# Edits to a minibinder against Helicobacter pylori CheW

The target was the chemotaxis protein CheW from Helicobacter pylori.

Target sequence: MSNQLKDLFERQKEASAGSKQEDNEEVLQFIGFIIGDEEYAIPILNILEIVKPIGYTRVPETPNYVLGVFNLRGNVFPLISLRLKFGLKAEKQNKDTRYLVVRHNDQIAGFFIDRLTEAIRIKQTDIDPVPETLSDNNNLTYGIGKQNDRLVTILRVEEILKKDF

Starting binder sequence: GEYEYVKDSVAAAKYIENGKQYVKIILINKDDVVVYNIPVDPNVDVEKIKEYLEEALDFGFPPDSPEFKEYLKILIIAFGSPEHLEEVEKILQ

The two are predicted to dock like this:
Amino acid sequence: MSNQLKDLFERQKEASAGSKQEDNEEVLQFIGFIIGDEEYAIPILNILEIVKPIGYTRVPETPNYVLGVFNLRGNVFPLISLRLKFGLKAEKQNKDTRYLVVRHNDQIAGFFIDRLTEAIRIKQTDIDPVPETLSDNNNLTYGIGKQNDRLVTILRVEEILKKDF
Amino acid sequence: GEYEYVKDSVAAAKYIENGKQYVKIILINKDDVVVYNIPVDPNVDVEKIKEYLEEALDFGFPPDSPEFKEYLKILIIAFGSPEHLEEVEKILQ
């Protein structure tokens, strides 16, 4: 199991301290969404809220994947295009567009996504870690979750928030 | 082209922040998405709460409706969090 996937399990284990769970039945919970033609997921504990698009203001001299900043109830946060972060073509806002407002420690940002899918439960044993030698997205993924015929890329929010904004 | 509908669904997990236990609940119902962070006792039965909330979504209650909020309050009380009732009522207002 990769160190990244171990970190995810350790965080969820700490939240469950004092409860008895069967070892091989640990289930991790995510919110699924689409970027381009692929499905991704973020752990629910990183999610503060999910909102329909809010107007944003471009900030000069930021990386291209920083669309700007937006105001949510008096607080200003960066808006990150996950499409651009992943090296895909620019996206158009449409009726399905959402911002995932996410947090890691004191860092908060909005992730601009193509559309939501659903809440997803994936057994720990159904998550394949991404080999470190294959990741060219600056270690932005925990692993690949499998649910029936469905493949979902599990993202590391802390690494996405860490870079240059 | 036609887009696929967002599927109605529930996610819930316990966590600890600043020494207090919480349940994060995320409810997706068509175009509605609601996130609650509810203080709970350590012995709360999160899986039961999630199961009953899934049934309520299947029944057709919008997640941000007064009926759904009242049901959620009842579930929190029933499955192990009566100590936090006042805080829960404030959050669900």

All structures and outcomes described here were computed, and none was measured experimentally.

## Y3M+A12Y

Y3M+A12Y sharply worsened predicted affinity. Binder Tyr3, in a loop, had no stable contact, while Ala12 in strand 1 made a backbone hydrogen bond to target Gln29. The variant could not be placed reliably on the target. Tyrosine may have crowded position 12, but neither edit was isolated. The starting design remained the current lead.

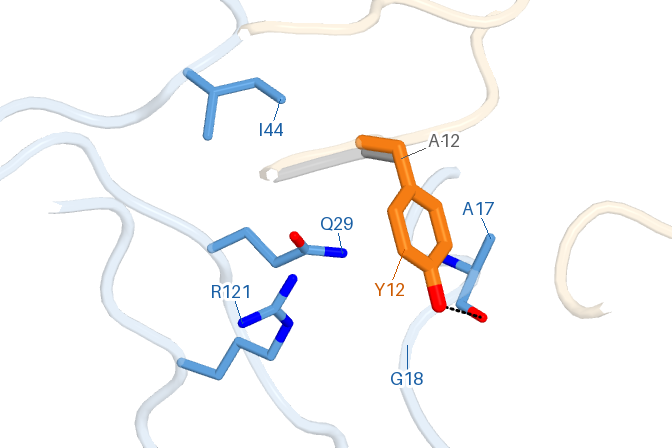
A12Y near target Gln29, Ile44 and Arg121, with the old side chain gray, the new one orange and target residues blue. In every panel, a dashed line is a polar contact in that particular model; only those that persist from model to model count as bonds in the text.

## K50R

K50R was a predicted improvement and became the current lead. In binder helix 1, Lys50 had rested against target Gln29 and Arg121. Arg50 kept only the Arg121 contact, and binder Ala11 now met Gln29. Arginines can stack their flat guanidinium groups despite like charges, which may explain the gain.

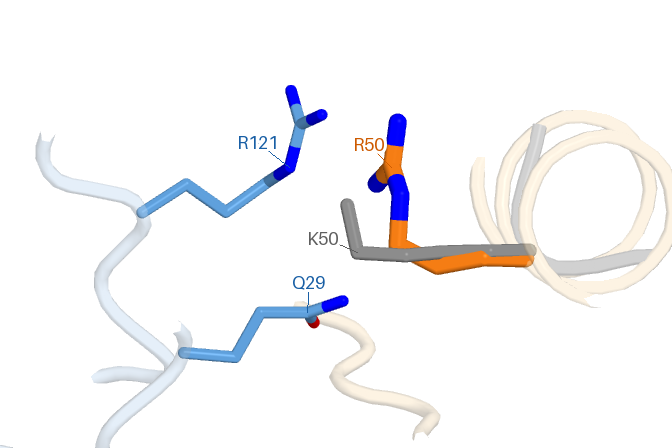
K50R beside target Gln29 and Arg121, with the old binder superimposed on the new.

## F79L

With F79L in place, modelled binding was slightly weaker than the current lead's. Neither side chain at this helix 2 position held a target contact. Binder Ala12 lost its bond to target Gln29 while polar contacts formed elsewhere, so the small cost was probably indirect.

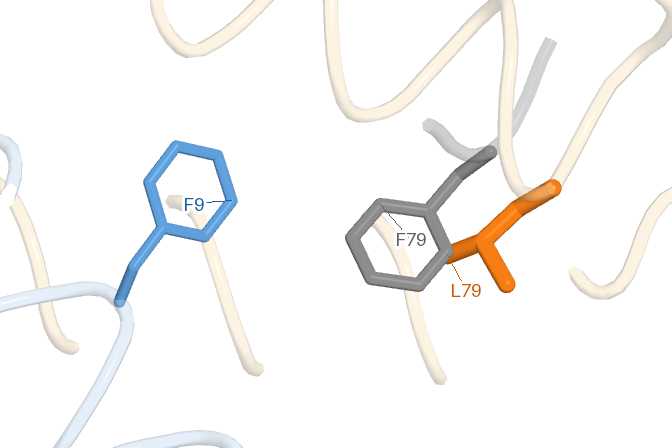
F79L with target Phe9.

## E17N+K24V

In silico, the affinity of E17N+K24V fell far below the current lead's. In binder strand 1, Asn17 lost glutamate's salt bridge to target Arg103. In strand 2, Lys24 had lain against target Ile44 and Leu45 and hydrogen-bonded to the Ile47 backbone, whereas the shorter, nonpolar valine reached only Ile44. Either loss could have mattered.

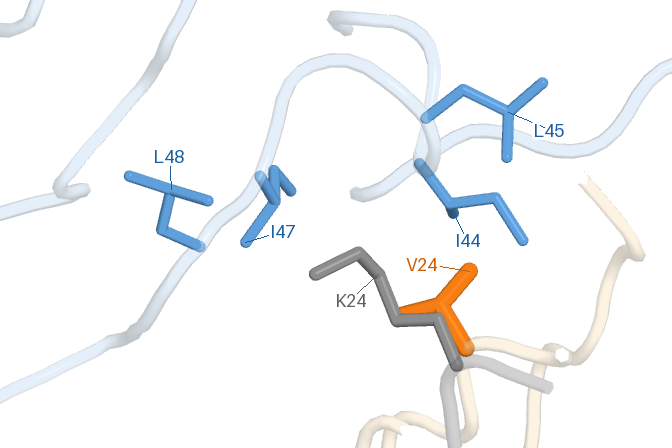
K24V with target Ile44, Leu45, Ile47 and Leu48.

## K14L+V35W

K14L+V35W lowered predicted affinity. Binder position 14, in strand 1, only grazed target Leu45 before and after. In strand 3, Val35 had brushed target Leu48 and Glu49, while tryptophan pressed against Glu49 and Ile50. Binder Ala11 lost target Gln29 and Ile44, suggesting that added bulk disturbed neighboring packing.

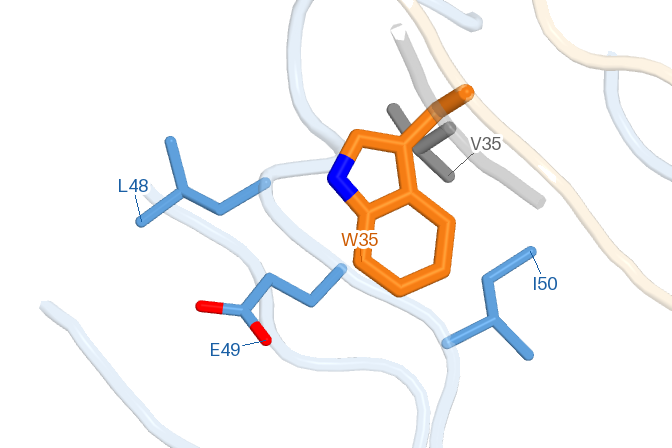
V35W with target Leu48, Glu49 and Ile50.

## V33A+I74K

V33A+I74K was a computed improvement, and both edits were carried forward. Binder Ala33 in strand 3 kept valine's contact with target Ile50, while position 74 in helix 2 stayed off the interface. Binder Lys7 gained a salt bridge to target Glu118, and binder Val35 settled against target Glu49. Alanine may have allowed a closer fit, but either edit could have been responsible.

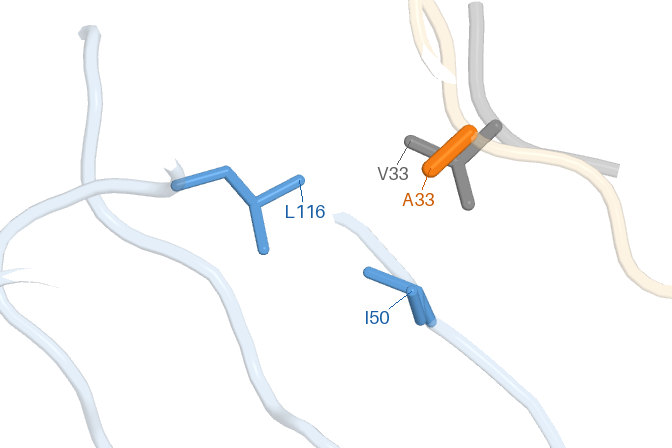
V33A with target Ile50 and Leu116.

## Y3K+K14Y+R50K

With Y3K+K14Y+R50K, predicted engagement was worse than the current lead's. Binder Tyr3 had by now acquired a backbone hydrogen bond to target Arg115 and packing against Arg150; lysine kept neither. Contacts at positions 14 and 50 were unchanged, but the binder moved and its Lys7 left target Thr117 and Glu118.

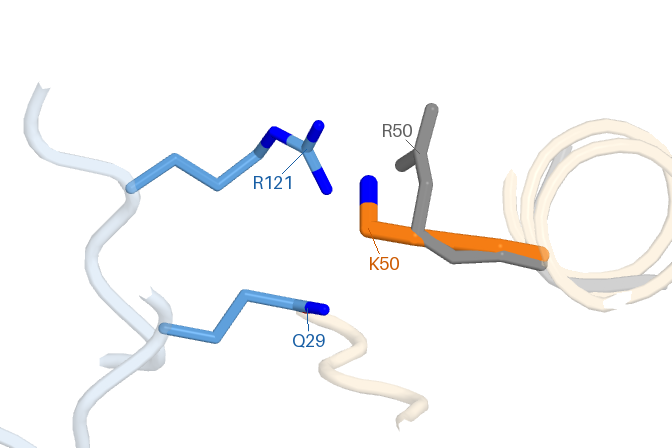
R50K near target Gln29 and Arg121, with the old binder overlaid on the new.

## A33V+R50K

The computed affinity of A33V+R50K declined steeply. Both edits restored starting residues: binder Val33 touched target Leu116 as well as Ile50, and Lys50 stayed against target Arg121. The binder repositioned, losing its salt bridge to target Glu118 and the packing of its Lys24 and Ile28 against target Leu45 and Ile31, respectively.

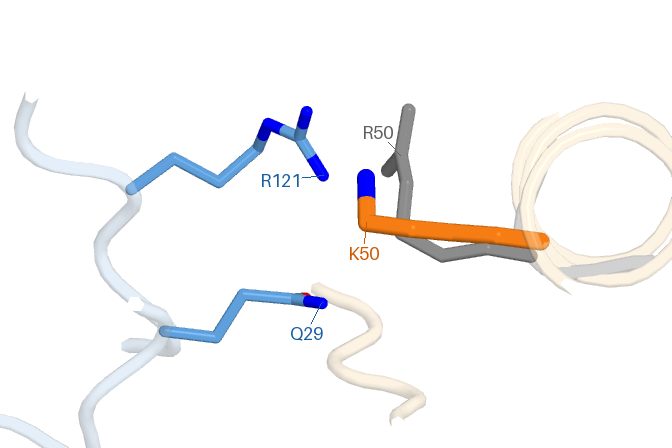
R50K with target Gln29 and Arg121.

## Y5E+S81G

Y5E+S81G roughly maintained predicted affinity and was not adopted. Both edits lay in binder loops. Glu5 gave up tyrosine's faint contact with target Arg115 and Thr117, and position 81 remained unengaged. The binder shifted, and new bonds from its Tyr3 to target Lys95 and Asp96 perhaps offset lost salt bridges to target Glu118 and Arg121.

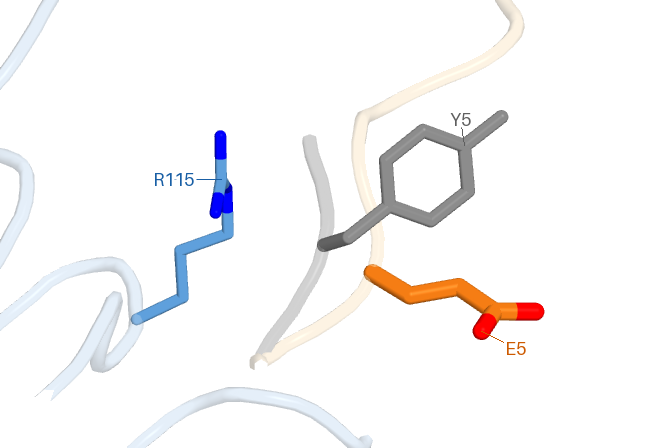
Y5E with target Arg115.

## S9V

S9V was a large predicted setback. Binder Ser9 in strand 1 had hydrogen-bonded to the backbone of target Ala119. Valine touched Ala119 and Glu118 but had no hydroxyl to make that bond. The binder moved and its Lys7 lost target Thr117 and Glu118, suggesting that serine anchored it along this target strand.

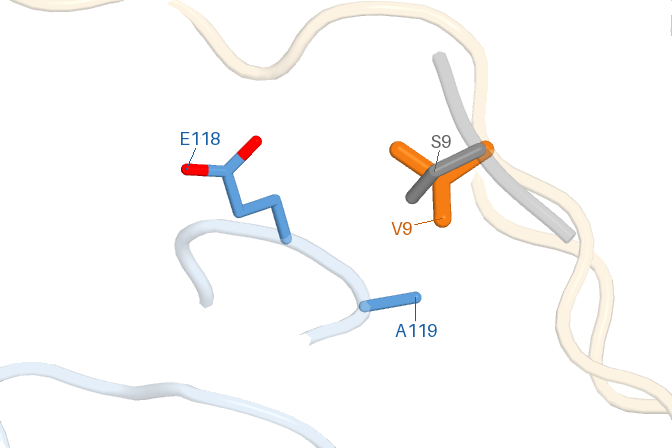
S9V with target Glu118 and Ala119.

## R50K

With R50K alone, modelled binding was weaker than the current lead's. Both binder residues lay against target Arg121, so the contacts did not explain the preference, though it fitted arginine stacking. The steeper decline of A33V+R50K suggested that Val33 added a cost alongside Lys50.

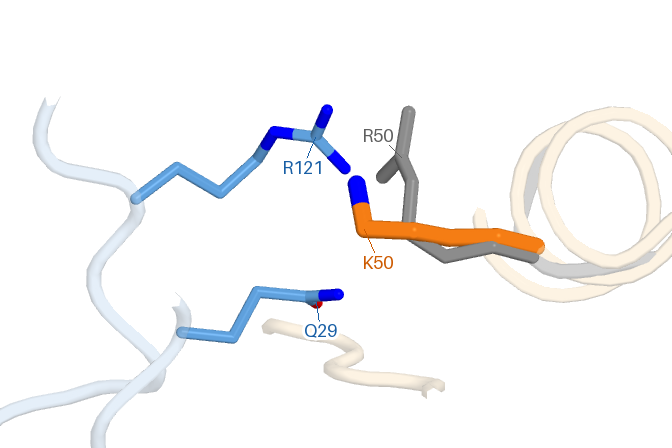
R50K beside target Gln29 and Arg121, with the old binder superimposed on the new.

## V6D+K14W+R50Q

In silico, V6D+K14W+R50Q lost affinity relative to the current lead. Binder loop residue Asp6 lacked valine's light contact with target Leu116 and Thr117, and position 14 still only skimmed target Leu45. Binder Gln50 exchanged target Arg121 for a hydrogen bond to Gln29, and binder Lys7 disengaged. Removing the like-charge pair was thus not enough to benefit this combination.

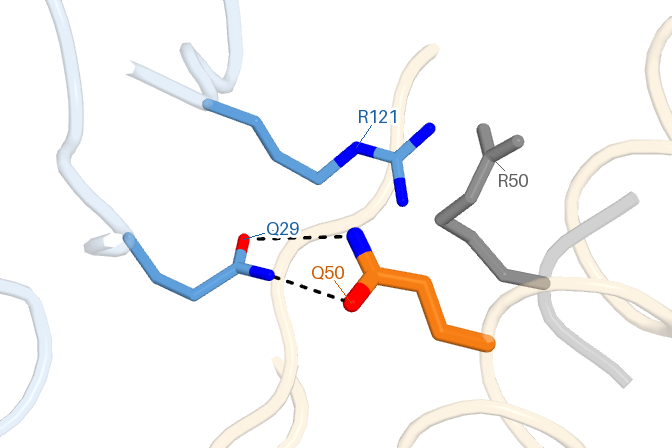
R50Q with target Gln29 and Arg121.

## K7L+K30Y+A33V

K7L+K30Y+A33V left predicted affinity about level and was not retained. In the binder's loops, Leu7 lost target Thr117 and Glu118, and Tyr30 lost a marginal contact with target Arg98. Binder Val33 still met target Ile50. New bonds from binder Asp31 to target Lys52 and Arg98 may have compensated.

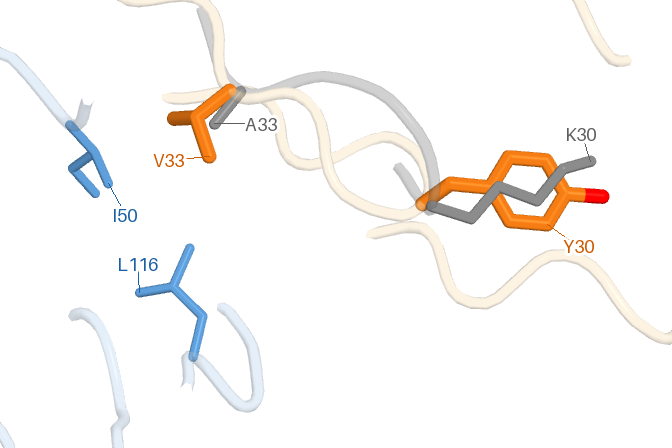
A33V and K30Y with target Ile50 and Leu116, the old binder overlaid on the new.

## I26M

I26M was a computed setback. Binder Ile26 in strand 2 had sat against hydrophobic target Ile31, Ile44 and Ile47. Methionine also reached target Ile50, but the binder shifted, separating its Ile28 from target Ile31 and its Val35 from target Leu48. The compact, branched isoleucine apparently fitted better.

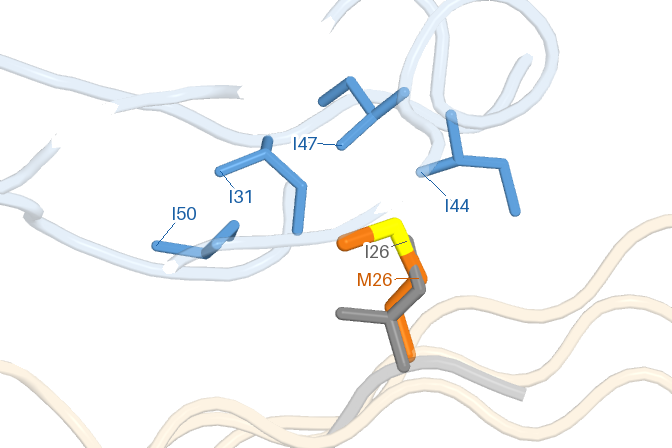
I26M with target Ile31, Ile44, Ile47 and Ile50.

## Y3H+E17V+E47D

With Y3H+E17V+E47D, predicted engagement was slightly worse than the current lead's. Binder His3 lost target Arg115 and Arg150, and Val17 could not pair with target Arg103. In helix 1, the shorter Asp47 traded a salt bridge with target Arg121 for a hydrogen bond to Ser19, near the like-charged Asp23. Contacts gained as the binder moved may have softened these losses.

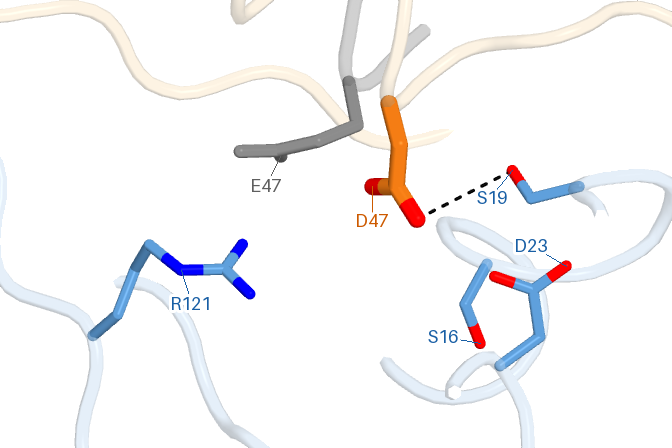
E47D with target Ser16, Ser19, Asp23 and Arg121.

## A12L+E17L+V35M

The modelled affinity of A12L+E17L+V35M dropped far below the current lead's. Binder Leu12 lost the backbone bond to target Gln29, and Leu17 lost the salt bridge to target Arg103. Binder Met35 added target Ile47 to valine's contacts, but the extra packing apparently could not replace the polar bonds.

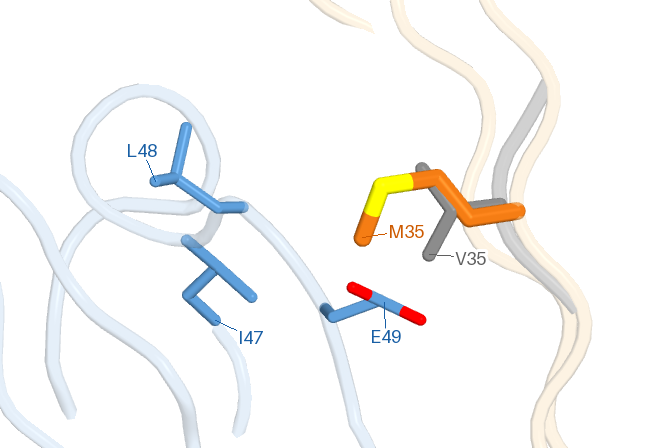
V35M with target Ile47, Leu48 and Glu49, the old binder superimposed on the new.

## V44A+A56G+P63I

V44A+A56G+P63I improved predicted affinity and became the current lead. Binder positions 44 and 63 lay in loops and 56 in helix 1, all without persistent target contacts before or after. Binder Lys7 lost its salt bridge to target Glu118. The contacts did not account for the gain.

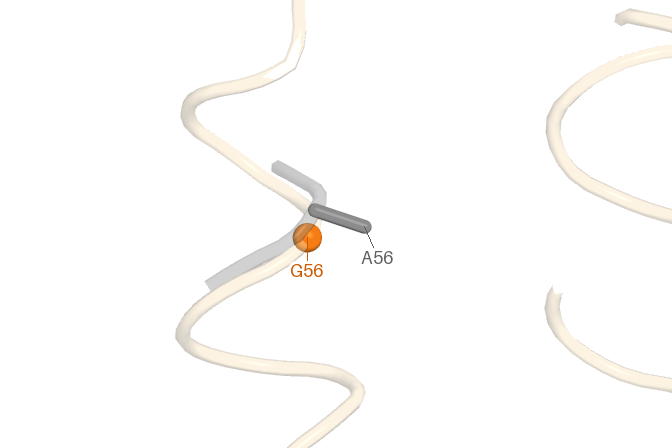
A56G, with no target residue near enough to draw.

## E4D+Q21D+Y52G

E4D+Q21D+Y52G was predicted to be about neutral and was not kept. In binder strand 2, Asp21 lost glutamine's hydrogen bond to the backbone of target Ala15. Positions 4 (loop) and 52 (helix 1) stayed unengaged. Binder Lys7 regained its salt bridge to target Glu118, possibly balancing the loss.

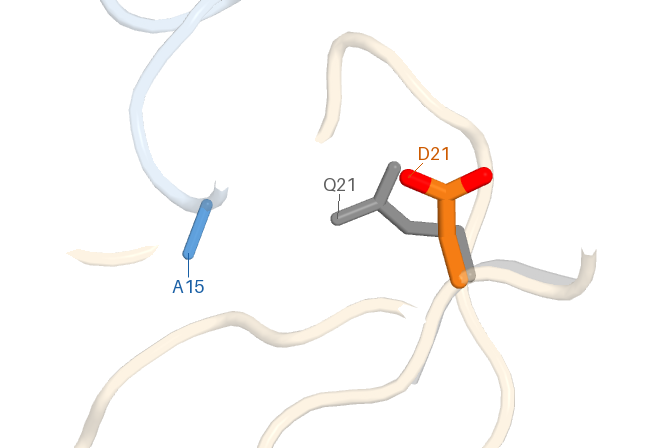
Q21D with target Ala15.

## Final design: V33A+V44A+K50R+A56G+P63I+I74K

The best design carried V33A+V44A+K50R+A56G+P63I+I74K. It was predicted to bind far better than the start, with a confidently modelled interface.

Final sequence: GEYEYVKDSVAAAKYIENGKQYVKIILINKDDAVVYNIPVDPNADVEKIREYLEEGLDFGFPIDSPEFKEYLKKLIIAFGSPEHLEEVEKILQ

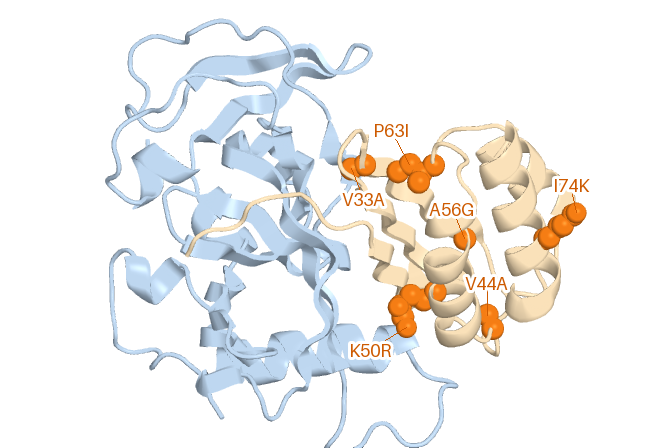
The final complex, with the target pale blue, the binder pale orange and side chains that differ from the start as orange spheres.

The predictions favored binder strands that covered target Ile31, Ile44, Ile47, Leu48 and Ile50 with compact nonpolar side chains: Ala11, Ala13, Ile26, Ile28, Ala33 and Val35. Single edits gave the clearest preferences, namely a small hydrogen-bonding serine at binder position 9, isoleucine over methionine at 26, and arginine over lysine at 50, beside target Arg121.

Combined edits more tentatively favored a small binder Ala12 beside target Gln29, an acidic Glu17 opposite target Arg103, and a long Lys24 reaching the target Ile47 backbone. The predictions argued against enlarging binder positions 12 and 35, and against trading the polar side chains at 9, 17 and 24 for hydrophobic ones.